# Antibody substitutions against a putative Paracoccaceae monooxygenase

The target was a putative monooxygenase from Paracoccaceae, with this sequence: MALTILAQVRAVSGTEDQTRAEMTKLLAPTRAEAGCLFYDFYADNNDPCLFLFFEEWESRAHLEAHLQSPHLQACRAATADLGLTWVVNELSKVE

The starting antibody Fv, numbered sequentially along each of VH and VL: VH: QVQLVQSGAEVKKPGSSVKVSCKASGYTFTDNKINWVRQAPGQGLEWMGWIDPKTGLTYYNPKFKGRVTITADKSTSTAYMELSSLRSEDTAVYYCARYEFGVGMDYWGQGTTVTVSS VL: DIVMTQSPDSLAVSLGERATINCRSSQSLPKMFGSYFLEWYQQKPGQPPKLLIYKASTRASGVPDRFSGSGSGTDFTLTISSLQAEDVAVYYCFHSQSGSLTFGGGTKVEIK

Backbone model:
Amino acid sequence: MALTILAQVRAVSGTEDQTRAEMTKLLAPTRAEAGCLFYDFYADNNDPCLFLFFEEWESRAHLEAHLQSPHLQACRAATADLGLTWVVNELSKVE
Amino acid sequence: QVQLVQSGAEVKKPGSSVKVSCKASGYTFTDNKINWVRQAPGQGLEWMGWIDPKTGLTYYNPKFKGRVTITADKSTSTAYMELSSLRSEDTAVYYCARYEFGVGMDYWGQGTTVTVSS
Amino acid sequence: DIVMTQSPDSLAVSLGERATINCRSSQSLPKMFGSYFLEWYQQKPGQPPKLLIYKASTRASGVPDRFSGSGSGTDFTLTISSLQAEDVAVYYCFHSQSGSLTFGGGTKVEIK
């Protein structure tokens, strides 16, 4: 069963541009992953430190492979000193 | 009752390969990932990788990438771990473990001792 | 990669006393689906590891309630409220979601 994911990443003030740049690098390699149905990146219009990924994955195993992918690991390494916080939710469509 | 039964102890020379089996029973084999974890004598636990038997997807600890291959045979409910280019540092007990998402490695095999000696 | 650091390396505790084991991650762990995917495993001499705690604070089936887990972000704790003889073991934390899946270095618990 497909999984719907909303991931929020919050940057520390002053790191917004670097955070955006590093998160943008995830898009192409993630969209190429097996089981990635879509992977879209958003910046909040009112809070410049808040970014979101809206994602859908074919199965839980595909999502778990993504969470451990080389490109996500590289992103974590590149942003290790930025103090980012992540909140990730799995969603059910209500209607 | 969930059970994971591993193949017997191995003695290997440096440069060779070892393939350890892990036969699962008591649950639907394709419902859970199988992890491989090793432990060198007197040392801690080291995660090696996992396989999802349903999809065939694998993920490996980068430390072992290129030397470890994890496979699964759905018809026999058996997972395999093959470690190549063995070194003396690969002497360890090798465990398989069933992974339940949101829970963890809830059932473990008995372990397989692999000794690499010159 | 995320490194999991346990302290202390070893701990001697009198029977019936409290044992406290710490696990620290090198980066803040994500909050995934309302929880931190941080697990504790117990390994008694000569045995395979056994799952004790998952999602940082939930006891696995059959685990006595003297075992508890807590923590968030970078700092996690396993507590044994009243140490029993059968609790002599090495305890490992493990993060199962982000970066490398890695165990902490282990904490050996002994009777004083």
């Amino acid at each position: 069963m497909a999984l719907t994911i909303l991931a929020q990443v919050r940057a520390v003030s002053g790191t917004e541009d670097q955070t955006r740049a590093e998160m943008t690098k995830l898009l192409a390699p993630t969209r190429a992953e097996a089981g990635c149905l879509f992977y879209d990146f958003y910046a909040d219009n009112n809070d410049p430190c808040l970014f979101l990924f809206f994602e859908e994955w074919e199965s839980r195993a595909h999502l778990e492979a993504h969470l451990q992918s080389p490109h996500l690991q590289a992103c974590r390494a590149a942003t290790a000193d930025l103090g980012l916080t992540w909140v990730v939710n799995e969603l059910s469509k209500v209607e | 009752q969930v059970q994971l039964v591993q193949s017997g102890a191995e003695v290997k020379k440096p440069g060779s390969s070892v393939k350890v089996s892990c036969k699962a029973s008591g649950y639907t084999f394709t419902d859970n990932k199988i992890n491989w974890v090793r432990q060198a004598p007197g040392q801690g636990l080291e995660w090696m990788g996992w396989i999802d038997p349903k999809t065939g997807l694998t993920y490996y600890n980068p430390k072992f990438k290129g030397r470890v291959t994890i496979t699964a045979d759905k018809s026999t409910s058996t997972a395999y771990m093959e470690l190549s280019s063995l070194r003396s540092e690969d002497t360890a007990v090798y465990y398989c473990a069933r992974y339940e998402f949101g829970v963890g490695m809830d059932y473990w095999g008995q372990g397989t001792t692999v000794t690499v000696s010159s | 990669d995320i490194v999991m650091t346990q302290s202390p390396d070893s701990l001697a505790v009198s029977l019936g006393e409290r044992a406290t084991i710490n696990c620290r991650s090198s980066q803040s762990l994500p909050k995934m689906f309302g929880s931190y995917f941080l697990e504790w495993y117990q390994q008694k001499p000569g045995q395979p590891p056994k799952l004790l705690i998952y999602k940082a604070s939930t006891r696995a089936s059959g685990v006595p309630d003297r075992f508890s887990g807590s923590g968030s972000g970078t700092d996690f704790t396993l507590t044994i409220s009243s140490l029993q003889a059968e609790d002599v073991a090495v305890y490992y934390c493990f993060h199962s979601q982000s970066g490398s899946l890695t165990f902490g270095g282990g904490t050996k618990v002994e009777i004083k």

All structures and effects described here were computed rather than measured, with each outcome resting on a prediction of interface quality.

Round 1. VL Ser98Gly removed the side chain from a CDR-L3 serine that only grazed target Leu67 and Arg76. Predicted affinity increased, and this design became the running best. The glycine made the same faint contacts, but neighboring VL Gln97 now packed against target Glu64 and hydrogen-bonded to it, while VH Phe101 lost its contact there. Glycine allows backbone angles that other residues resist, so it may have helped the loop settle against the target.

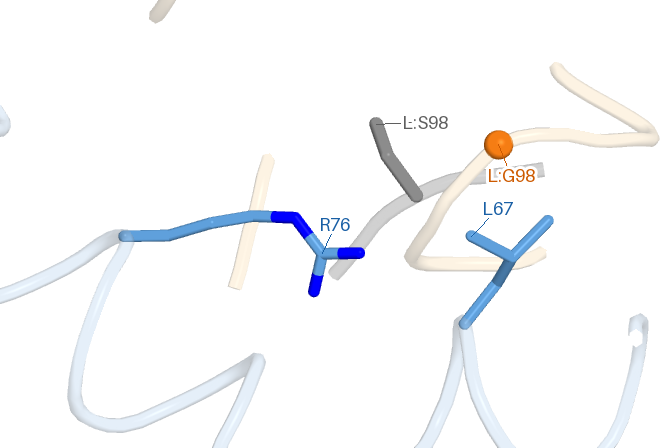
VL Ser98Gly near target Leu67 and Arg76, with the old side chain gray, the new one orange and target residues blue. The close-ups each come from a single predicted structure, whose polar contacts are dashed; a bond that most other predictions lack is treated as absent in the text.

Round 2. VL Phe33Pro replaced a CDR-L1 residue that lay against target Ile5, Val88, Asn89 and Glu90 and formed a backbone-to-backbone hydrogen bond with Val88. Predicted binding was much weaker, and the variant was dropped. No reliable pose emerged. Proline has neither an aromatic ring nor an amide hydrogen, so it probably spoiled both the packing and the pairing with the target's strand.

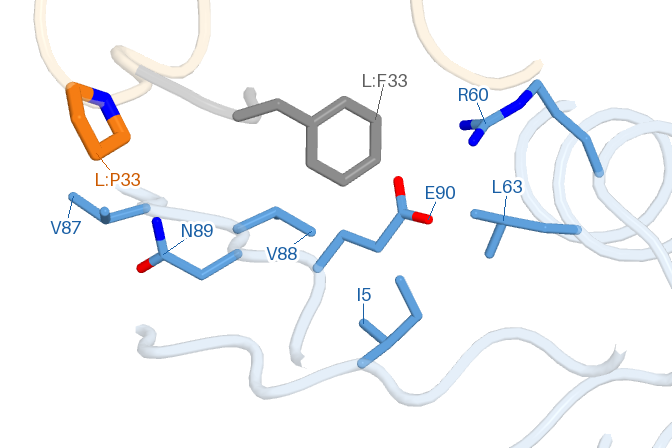
VL Phe33Pro, overlaid on the earlier pose, with target Ile5, Val88, Asn89 and Glu90 among the residues drawn.

Round 3. VH Tyr59Phe + VL Gly99Asn altered a CDR-H2 tyrosine that packed on target Gln68 and hydrogen-bonded to its backbone, and a CDR-L3 glycine that brushed target Leu67, Gln68 and Arg76. The calculation strongly disfavored the pair, which was discarded. The antibody could not be placed with confidence. The missing hydroxyl or an awkwardly placed asparagine could have been responsible, and this round could not separate them.

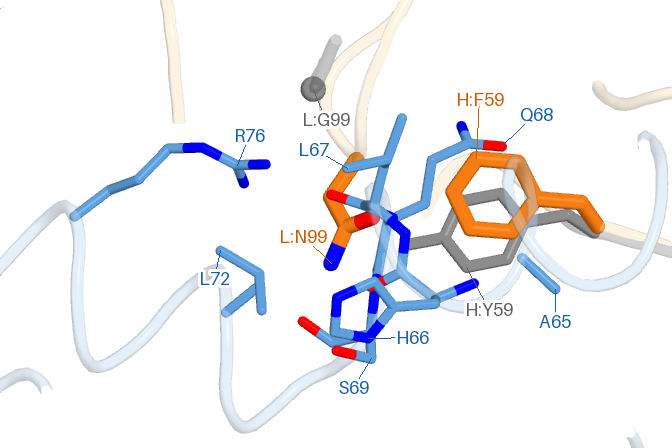
VH Tyr59Phe + VL Gly99Asn, overlaid on the earlier pose near target Leu67, Gln68 and Arg76.

Round 4. VL Gln97Leu + VL Gly99Phe changed the CDR-L3 glutamine that packed on and hydrogen-bonded to target Glu64, along with the glycine beside target Leu67, Gln68 and Arg76. The pair was predicted to improve binding, and both entered the running best. VL Leu97 packed on target Glu64 and Leu67, and VL Phe99 on Arg76, although VH Trp50 lost its hydrogen bond to Gln68. The added nonpolar contact plausibly outweighed the lost polar bonds, but neither substitution could be credited alone.

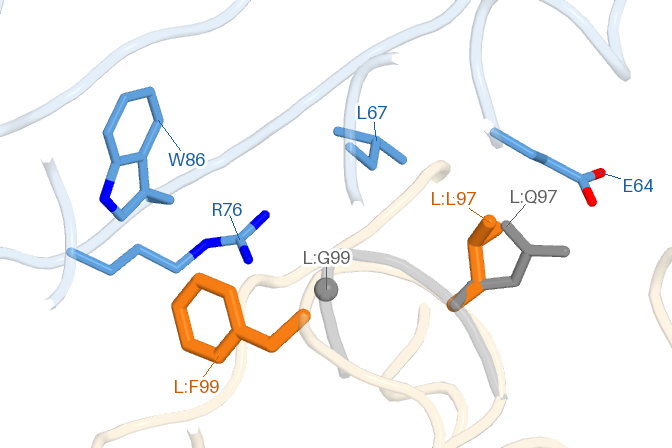
VL Gln97Leu + VL Gly99Phe with target Glu64, Leu67, Arg76 and Trp86.

Round 5. VH Leu57Ile + VH Phe101Trp involved a CDR-H2 leucine resting on target Ala61, His62 and Ala65, and a CDR-H3 phenylalanine resting on target Arg60. Predicted affinity was essentially unchanged, so the running best stood. The isoleucine retained Ala61 and His62 but not Ala65, and the tryptophan stayed on Arg60. Both substitutions preserved the character of the side chain, which probably explains the lack of effect.

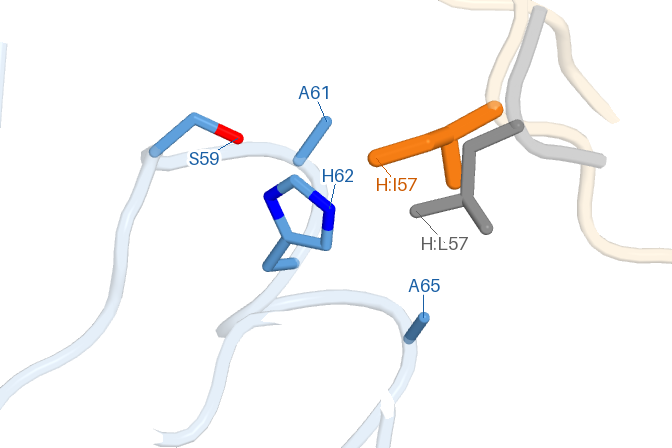
VH Leu57Ile with target Ser59, Ala61, His62 and Ala65.

Round 6. VH Leu57Gly stripped away the side chain covering target Ala61, His62 and Ala65. Predicted affinity fell sharply, and the leucine was kept. The glycine made no lasting contact. Nearby, VH Asp52 lost target Ala61, and VH Trp50 shifted from Glu64 and Ala65 toward Gln68. A sizable hydrophobic group here seemed to seat the whole of CDR-H2 on the target's helix.

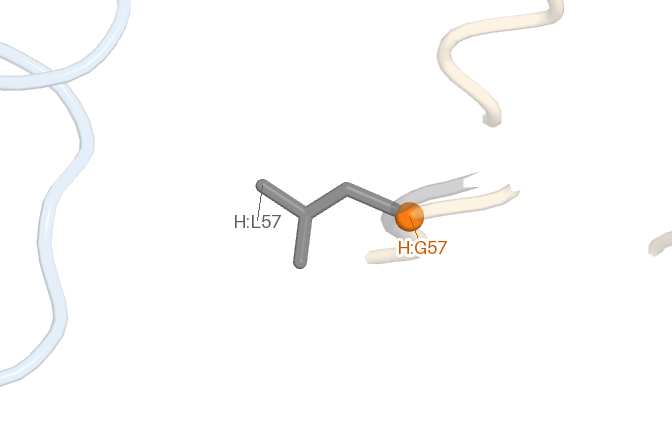
VH Leu57Gly, with the old binder overlaid on the new pose and no target residue close enough to draw.

Round 7. VH Phe101Trp, this time alone, enlarged the ring lying on target Arg60. Predicted binding stayed about the same, and the substitution was not adopted. The tryptophan packed on the same arginine and found no new partner, suggesting that either ring was enough to cover it.

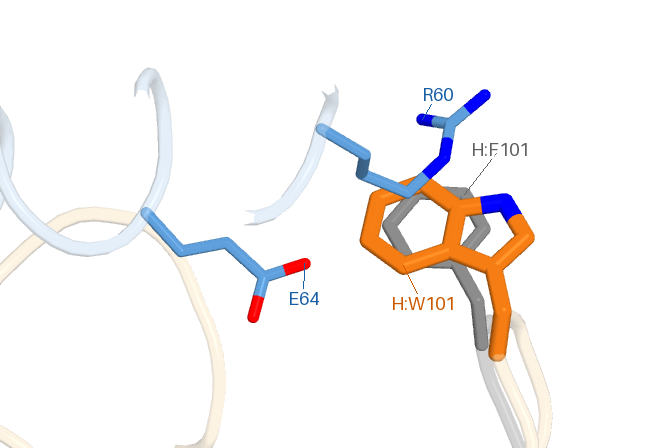
VH Phe101Trp with target Arg60 and Glu64.

Round 8. VH Tyr99Val + VL Phe99Gly replaced a CDR-H3 tyrosine with no steady target contact and removed the CDR-L3 ring from target Arg76. The calculation favored this design, making it the running best. The valine likewise stayed off the target, and the glycine only skimmed target Leu67, Gln68 and Arg76. The gains lay elsewhere: VH Lys33 packed on target Glu64, VH Tyr59 on Ala65, and VH Trp50 regained its hydrogen bond to Gln68. Either smaller residue may have let the VH loops sit more snugly.

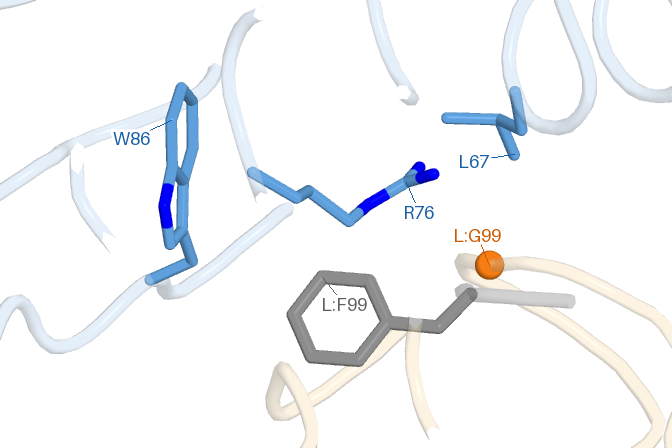
VL Phe99Gly with target Leu67, Arg76 and Trp86.

Round 9. VH Leu57Val + VL Gly99Ile shortened the leucine on target Ala61 and His62 and added bulk beside target Leu67, Gln68 and Arg76. Predicted affinity decreased greatly, and neither was kept. The valine held the leucine's contacts and the isoleucine packed on Arg76, but VL Ile2 lost its packing on that arginine and VL Gln27 its hydrogen bond to the arginine's backbone. The isoleucine may have displaced them, though the valine could also have contributed.

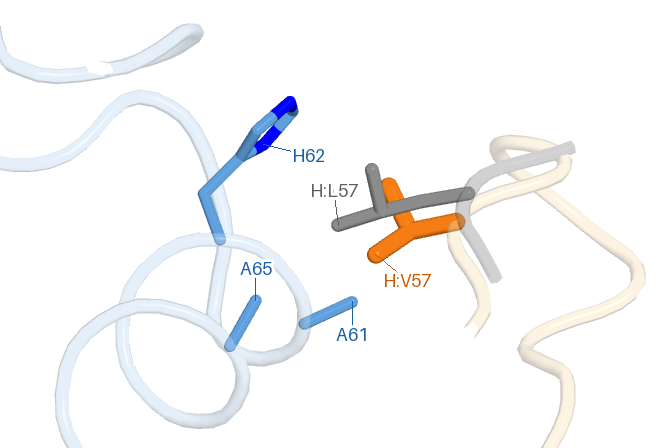
VH Leu57Val with target Ala61, His62 and Ala65.

Round 10. VL Gly98Thr + VL Leu101Gly changed a glycine whose backbone by now hydrogen-bonded to target Arg76, and a CDR-L3 leucine that packed on target Gln68. The pair was predicted to impair binding severely and was set aside. The threonine kept the hydrogen bond and added packing on Arg76, but VL Gly101 no longer reached the target. VL Leu97 also lost target Leu67, and VL Ser100 its hydrogen bond to Gln73, suggesting that one or both substitutions had unseated the loop.

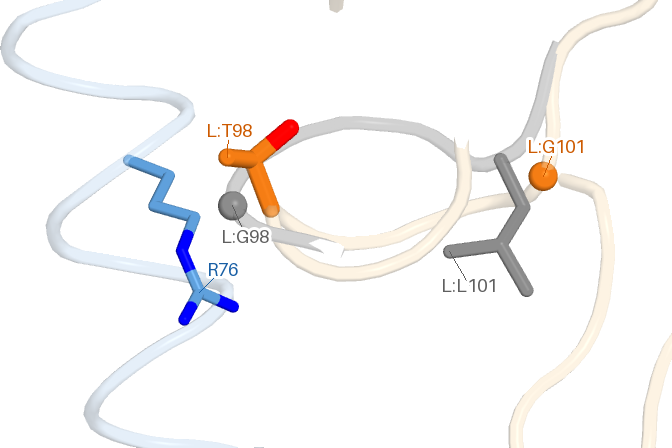
VL Gly98Thr + VL Leu101Gly near target Arg76, with the old binder overlaid on the new pose.

Round 11. VL Gly98Ser restored the starting residue where the backbone bonded to target Arg76. Predicted binding was far weaker, so the glycine remained. The serine packed on target Leu67, but the Arg76 bond disappeared, as did the bond from VL Ser100 to target Gln73. Together with round 1, this suggested that even a small side chain here disturbed the loop's fit.

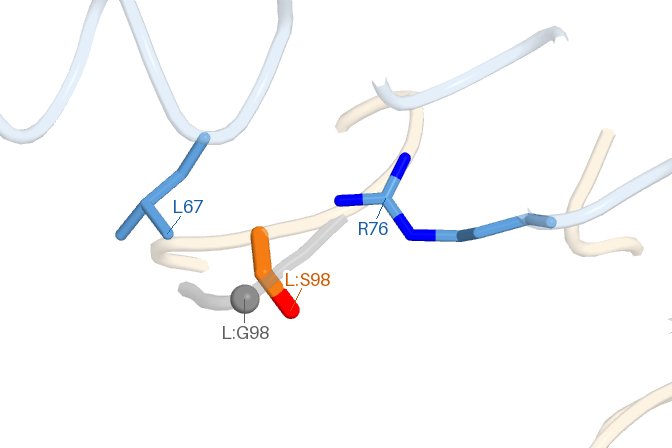
VL Gly98Ser with target Leu67 and Arg76.

Round 12. VH Tyr59Leu + VL Gly99Glu replaced the tyrosine that packed on target Ala65 and Gln68 and bonded to the Gln68 backbone, plus the glycine near target Leu67, Gln68 and Arg76. Predicted affinity fell steeply, leaving the running best in place. The model found no dependable pose. Losing the flat ring, placing a charge against the target's surface, or both could account for this.

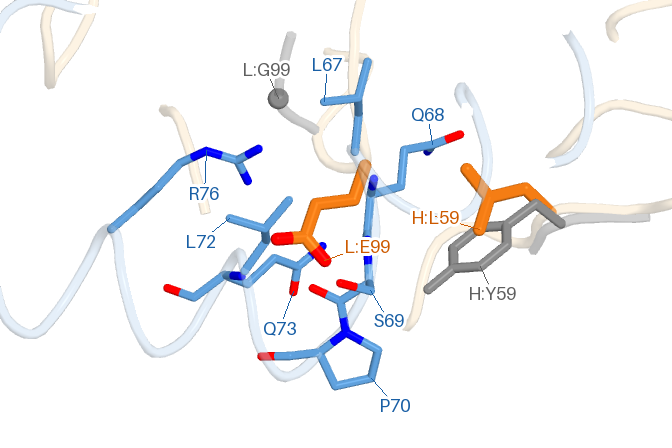
VH Tyr59Leu + VL Gly99Glu, overlaid on the earlier pose near target Leu67, Gln68, Gln73 and Arg76.

Round 13. VL Gly99Ser + VL Leu101Val added a hydroxyl beside target Leu67, Gln68 and Arg76 and trimmed the leucine on Gln68. The calculation heavily disfavored the pair, and it went no further. The valine still packed on Gln68, and the serine hydrogen-bonded to Arg76 and, through its backbone, to Gln73. However, VL Gln27 and VL Ser100 lost their bonds to those same target residues, so the new bonds apparently just displaced existing ones.

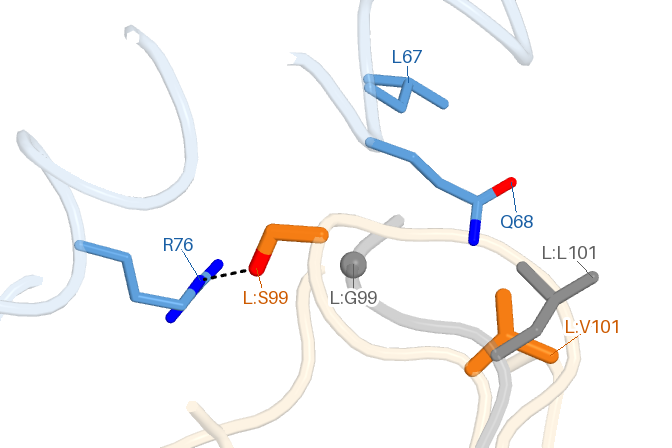
VL Gly99Ser + VL Leu101Val with target Leu67, Gln68 and Arg76.

Round 14. VL Leu97Gln returned the starting residue to the position packing on target Glu64 and Leu67. Predicted affinity decreased markedly, and the leucine was retained. The glutamine packed on and hydrogen-bonded to Glu64 but did not reach Leu67, and VL Ser100 lost its bond to target Gln73. This single change showed the leucine's own contribution, probably because covering Leu67 was worth more than an extra polar bond.

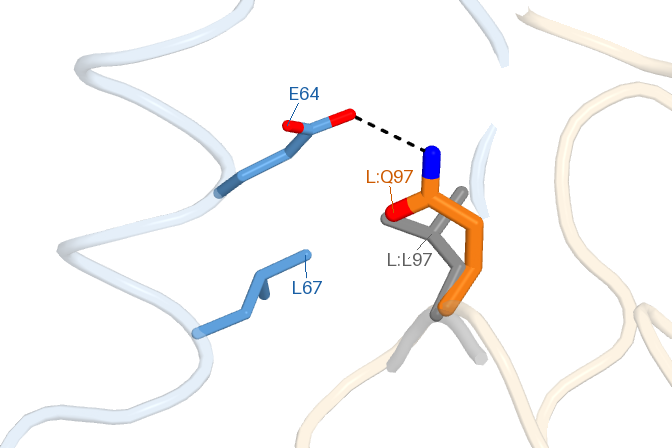
VL Leu97Gln with target Glu64 and Leu67.

Round 15. VL Gly98Glu + VL Gly99Ser replaced both CDR-L3 glycines, the first bonded to target Arg76 and the second lightly touching target Leu67, Gln68 and Arg76. Predicted binding was much weaker, and both glycines stayed. The glutamate formed a salt bridge with Arg76, and the serine's backbone bonded to Leu67 and Gln73. Meanwhile VH Lys33, Trp50 and Tyr59 lost packing on target Glu64, Ala61 and Ala65, respectively. The local gains seem to have come at the expense of the VH fit.

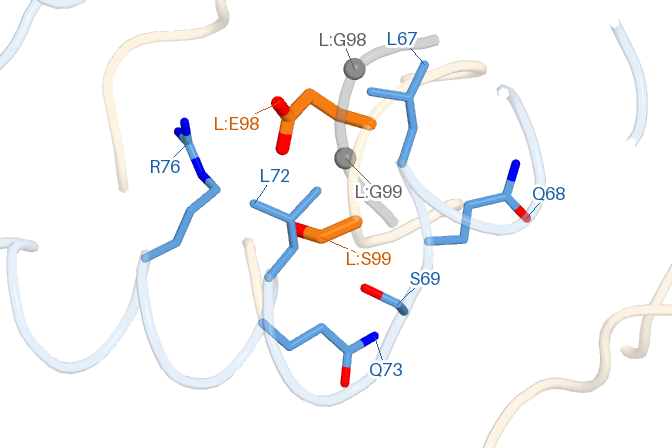
VL Gly98Glu + VL Gly99Ser with target Leu67, Gln68, Gln73 and Arg76 among the residues drawn.

Round 16. VH Tyr59Asp + VL Ser100Thr changed the tyrosine on target Ala65 and Gln68 and the CDR-L3 serine bonded to target Gln73. The pair was predicted to impair binding greatly and was not carried forward. Its pose was too uncertain to interpret. A short, charged aspartate is a poor substitute for an aromatic ring and seemed the likelier cause, but the threonine's effect was not isolated.

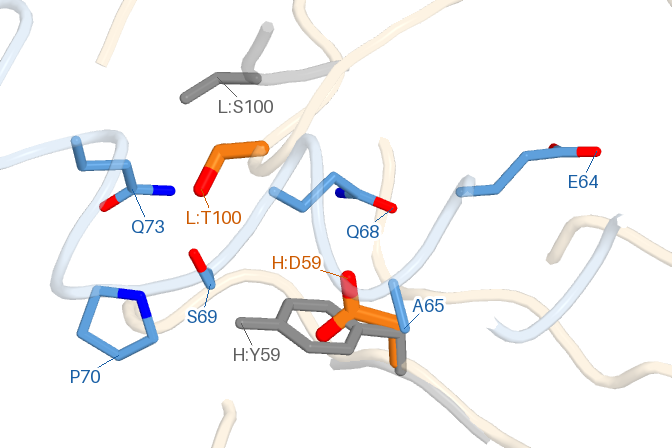
VH Tyr59Asp + VL Ser100Thr, overlaid on the earlier pose near target Ala65, Gln68 and Gln73.

Round 17. VH Lys33Leu + VL Leu97Gln replaced the CDR-H1 lysine that formed a salt bridge with target Glu64, and the leucine on target Glu64 and Leu67. Predicted affinity fell a long way, and the running best held. VH Leu33 merely grazed target Ala61, while the glutamine bonded to Glu64 without packing on Leu67. Since VL Leu97Gln alone had caused a large predicted loss, the cost of removing the salt bridge remained unknown.

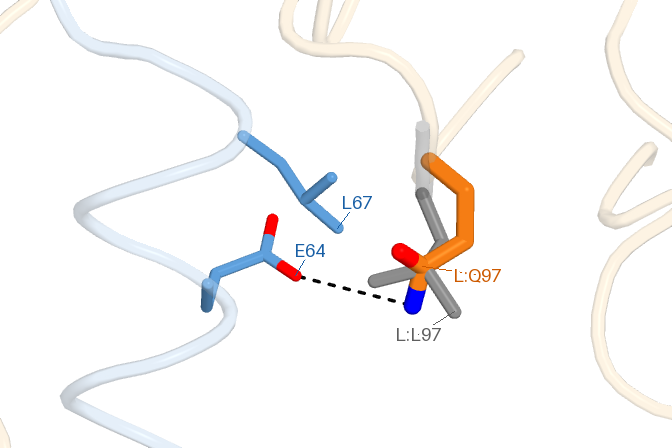
VL Leu97Gln with target Glu64 and Leu67.

Round 18. VH Tyr59Phe + VL Ser28Tyr removed the hydroxyl from the tyrosine on target Ala65 and Gln68 and enlarged a CDR-L1 serine that lightly touched target Leu84. Predicted affinity hardly moved, and neither was adopted. The phenylalanine kept the packing without the hydrogen bond. VL Tyr28 lay on target Gly83 and Thr85, while VL Gln27 lost packing on Arg76. Unless the effects canceled, the hydroxyl was dispensable, which pointed toward VL Gly99Asn as the problem in round 3.

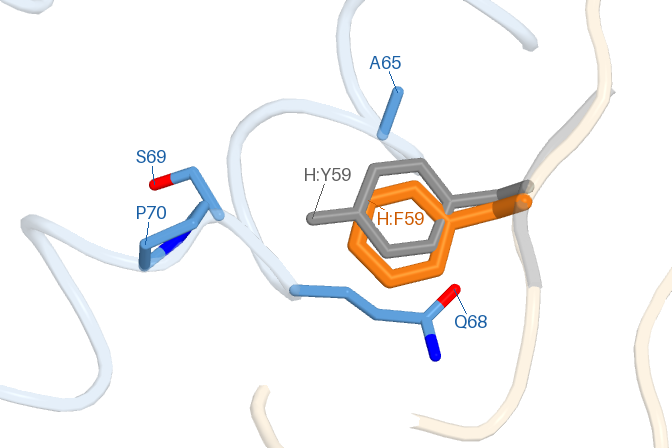
VH Tyr59Phe with target Ala65, Gln68, Ser69 and Pro70.

The best design overall came from round 8 and differed from the start by VH Tyr99Val + VL Gln97Leu + VL Ser98Gly. Its predicted binding was far stronger than the starting antibody's, and its interface was modeled with confidence.

The final sequence: VH: QVQLVQSGAEVKKPGSSVKVSCKASGYTFTDNKINWVRQAPGQGLEWMGWIDPKTGLTYYNPKFKGRVTITADKSTSTAYMELSSLRSEDTAVYYCARVEFGVGMDYWGQGTTVTVSS VL: DIVMTQSPDSLAVSLGERATINCRSSQSLPKMFGSYFLEWYQQKPGQPPKLLIYKASTRASGVPDRFSGSGSGTDFTLTISSLQAEDVAVYYCFHSLGGSLTFGGGTKVEIK

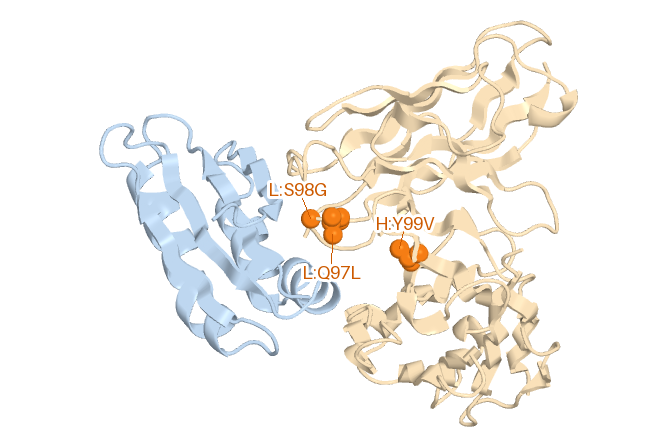
The final complex, with the target pale blue, the binder pale orange and the side chains that differ from the start shown as orange spheres.

Against this target, the predictions favor a binder that covers the helical surface from Arg60 to Arg76 and pairs with the strand around Val88. On the helices, they favor a sizable aliphatic residue at VH 57 over target Ala61 and His62, a ring at VH 59 over Ala65 and Gln68, and phenylalanine or tryptophan at VH 101 on Arg60. VH Trp50 and VL Leu101 on target Gln68, VL Ser100 on Gln73 and the VH Lys33 salt bridge to Glu64 also carried the modeled interface, though none was tested alone. At the strand, VL Lys31 and Phe33 supplied backbone hydrogen bonds, with the ring adding broad packing.

In CDR-L3, the predictions favor leucine at VL 97 against target Leu67 and glycine at VL 98 beside Arg76. Glycine is the safest choice at VL 99, although phenylalanine was accommodated in one design. They argue against proline at VL 33, glycine at VH 57, and adding polar side chains to the CDR-L3 glycines, where new hydrogen bonds and even a salt bridge came with lost contacts elsewhere and weaker predicted binding.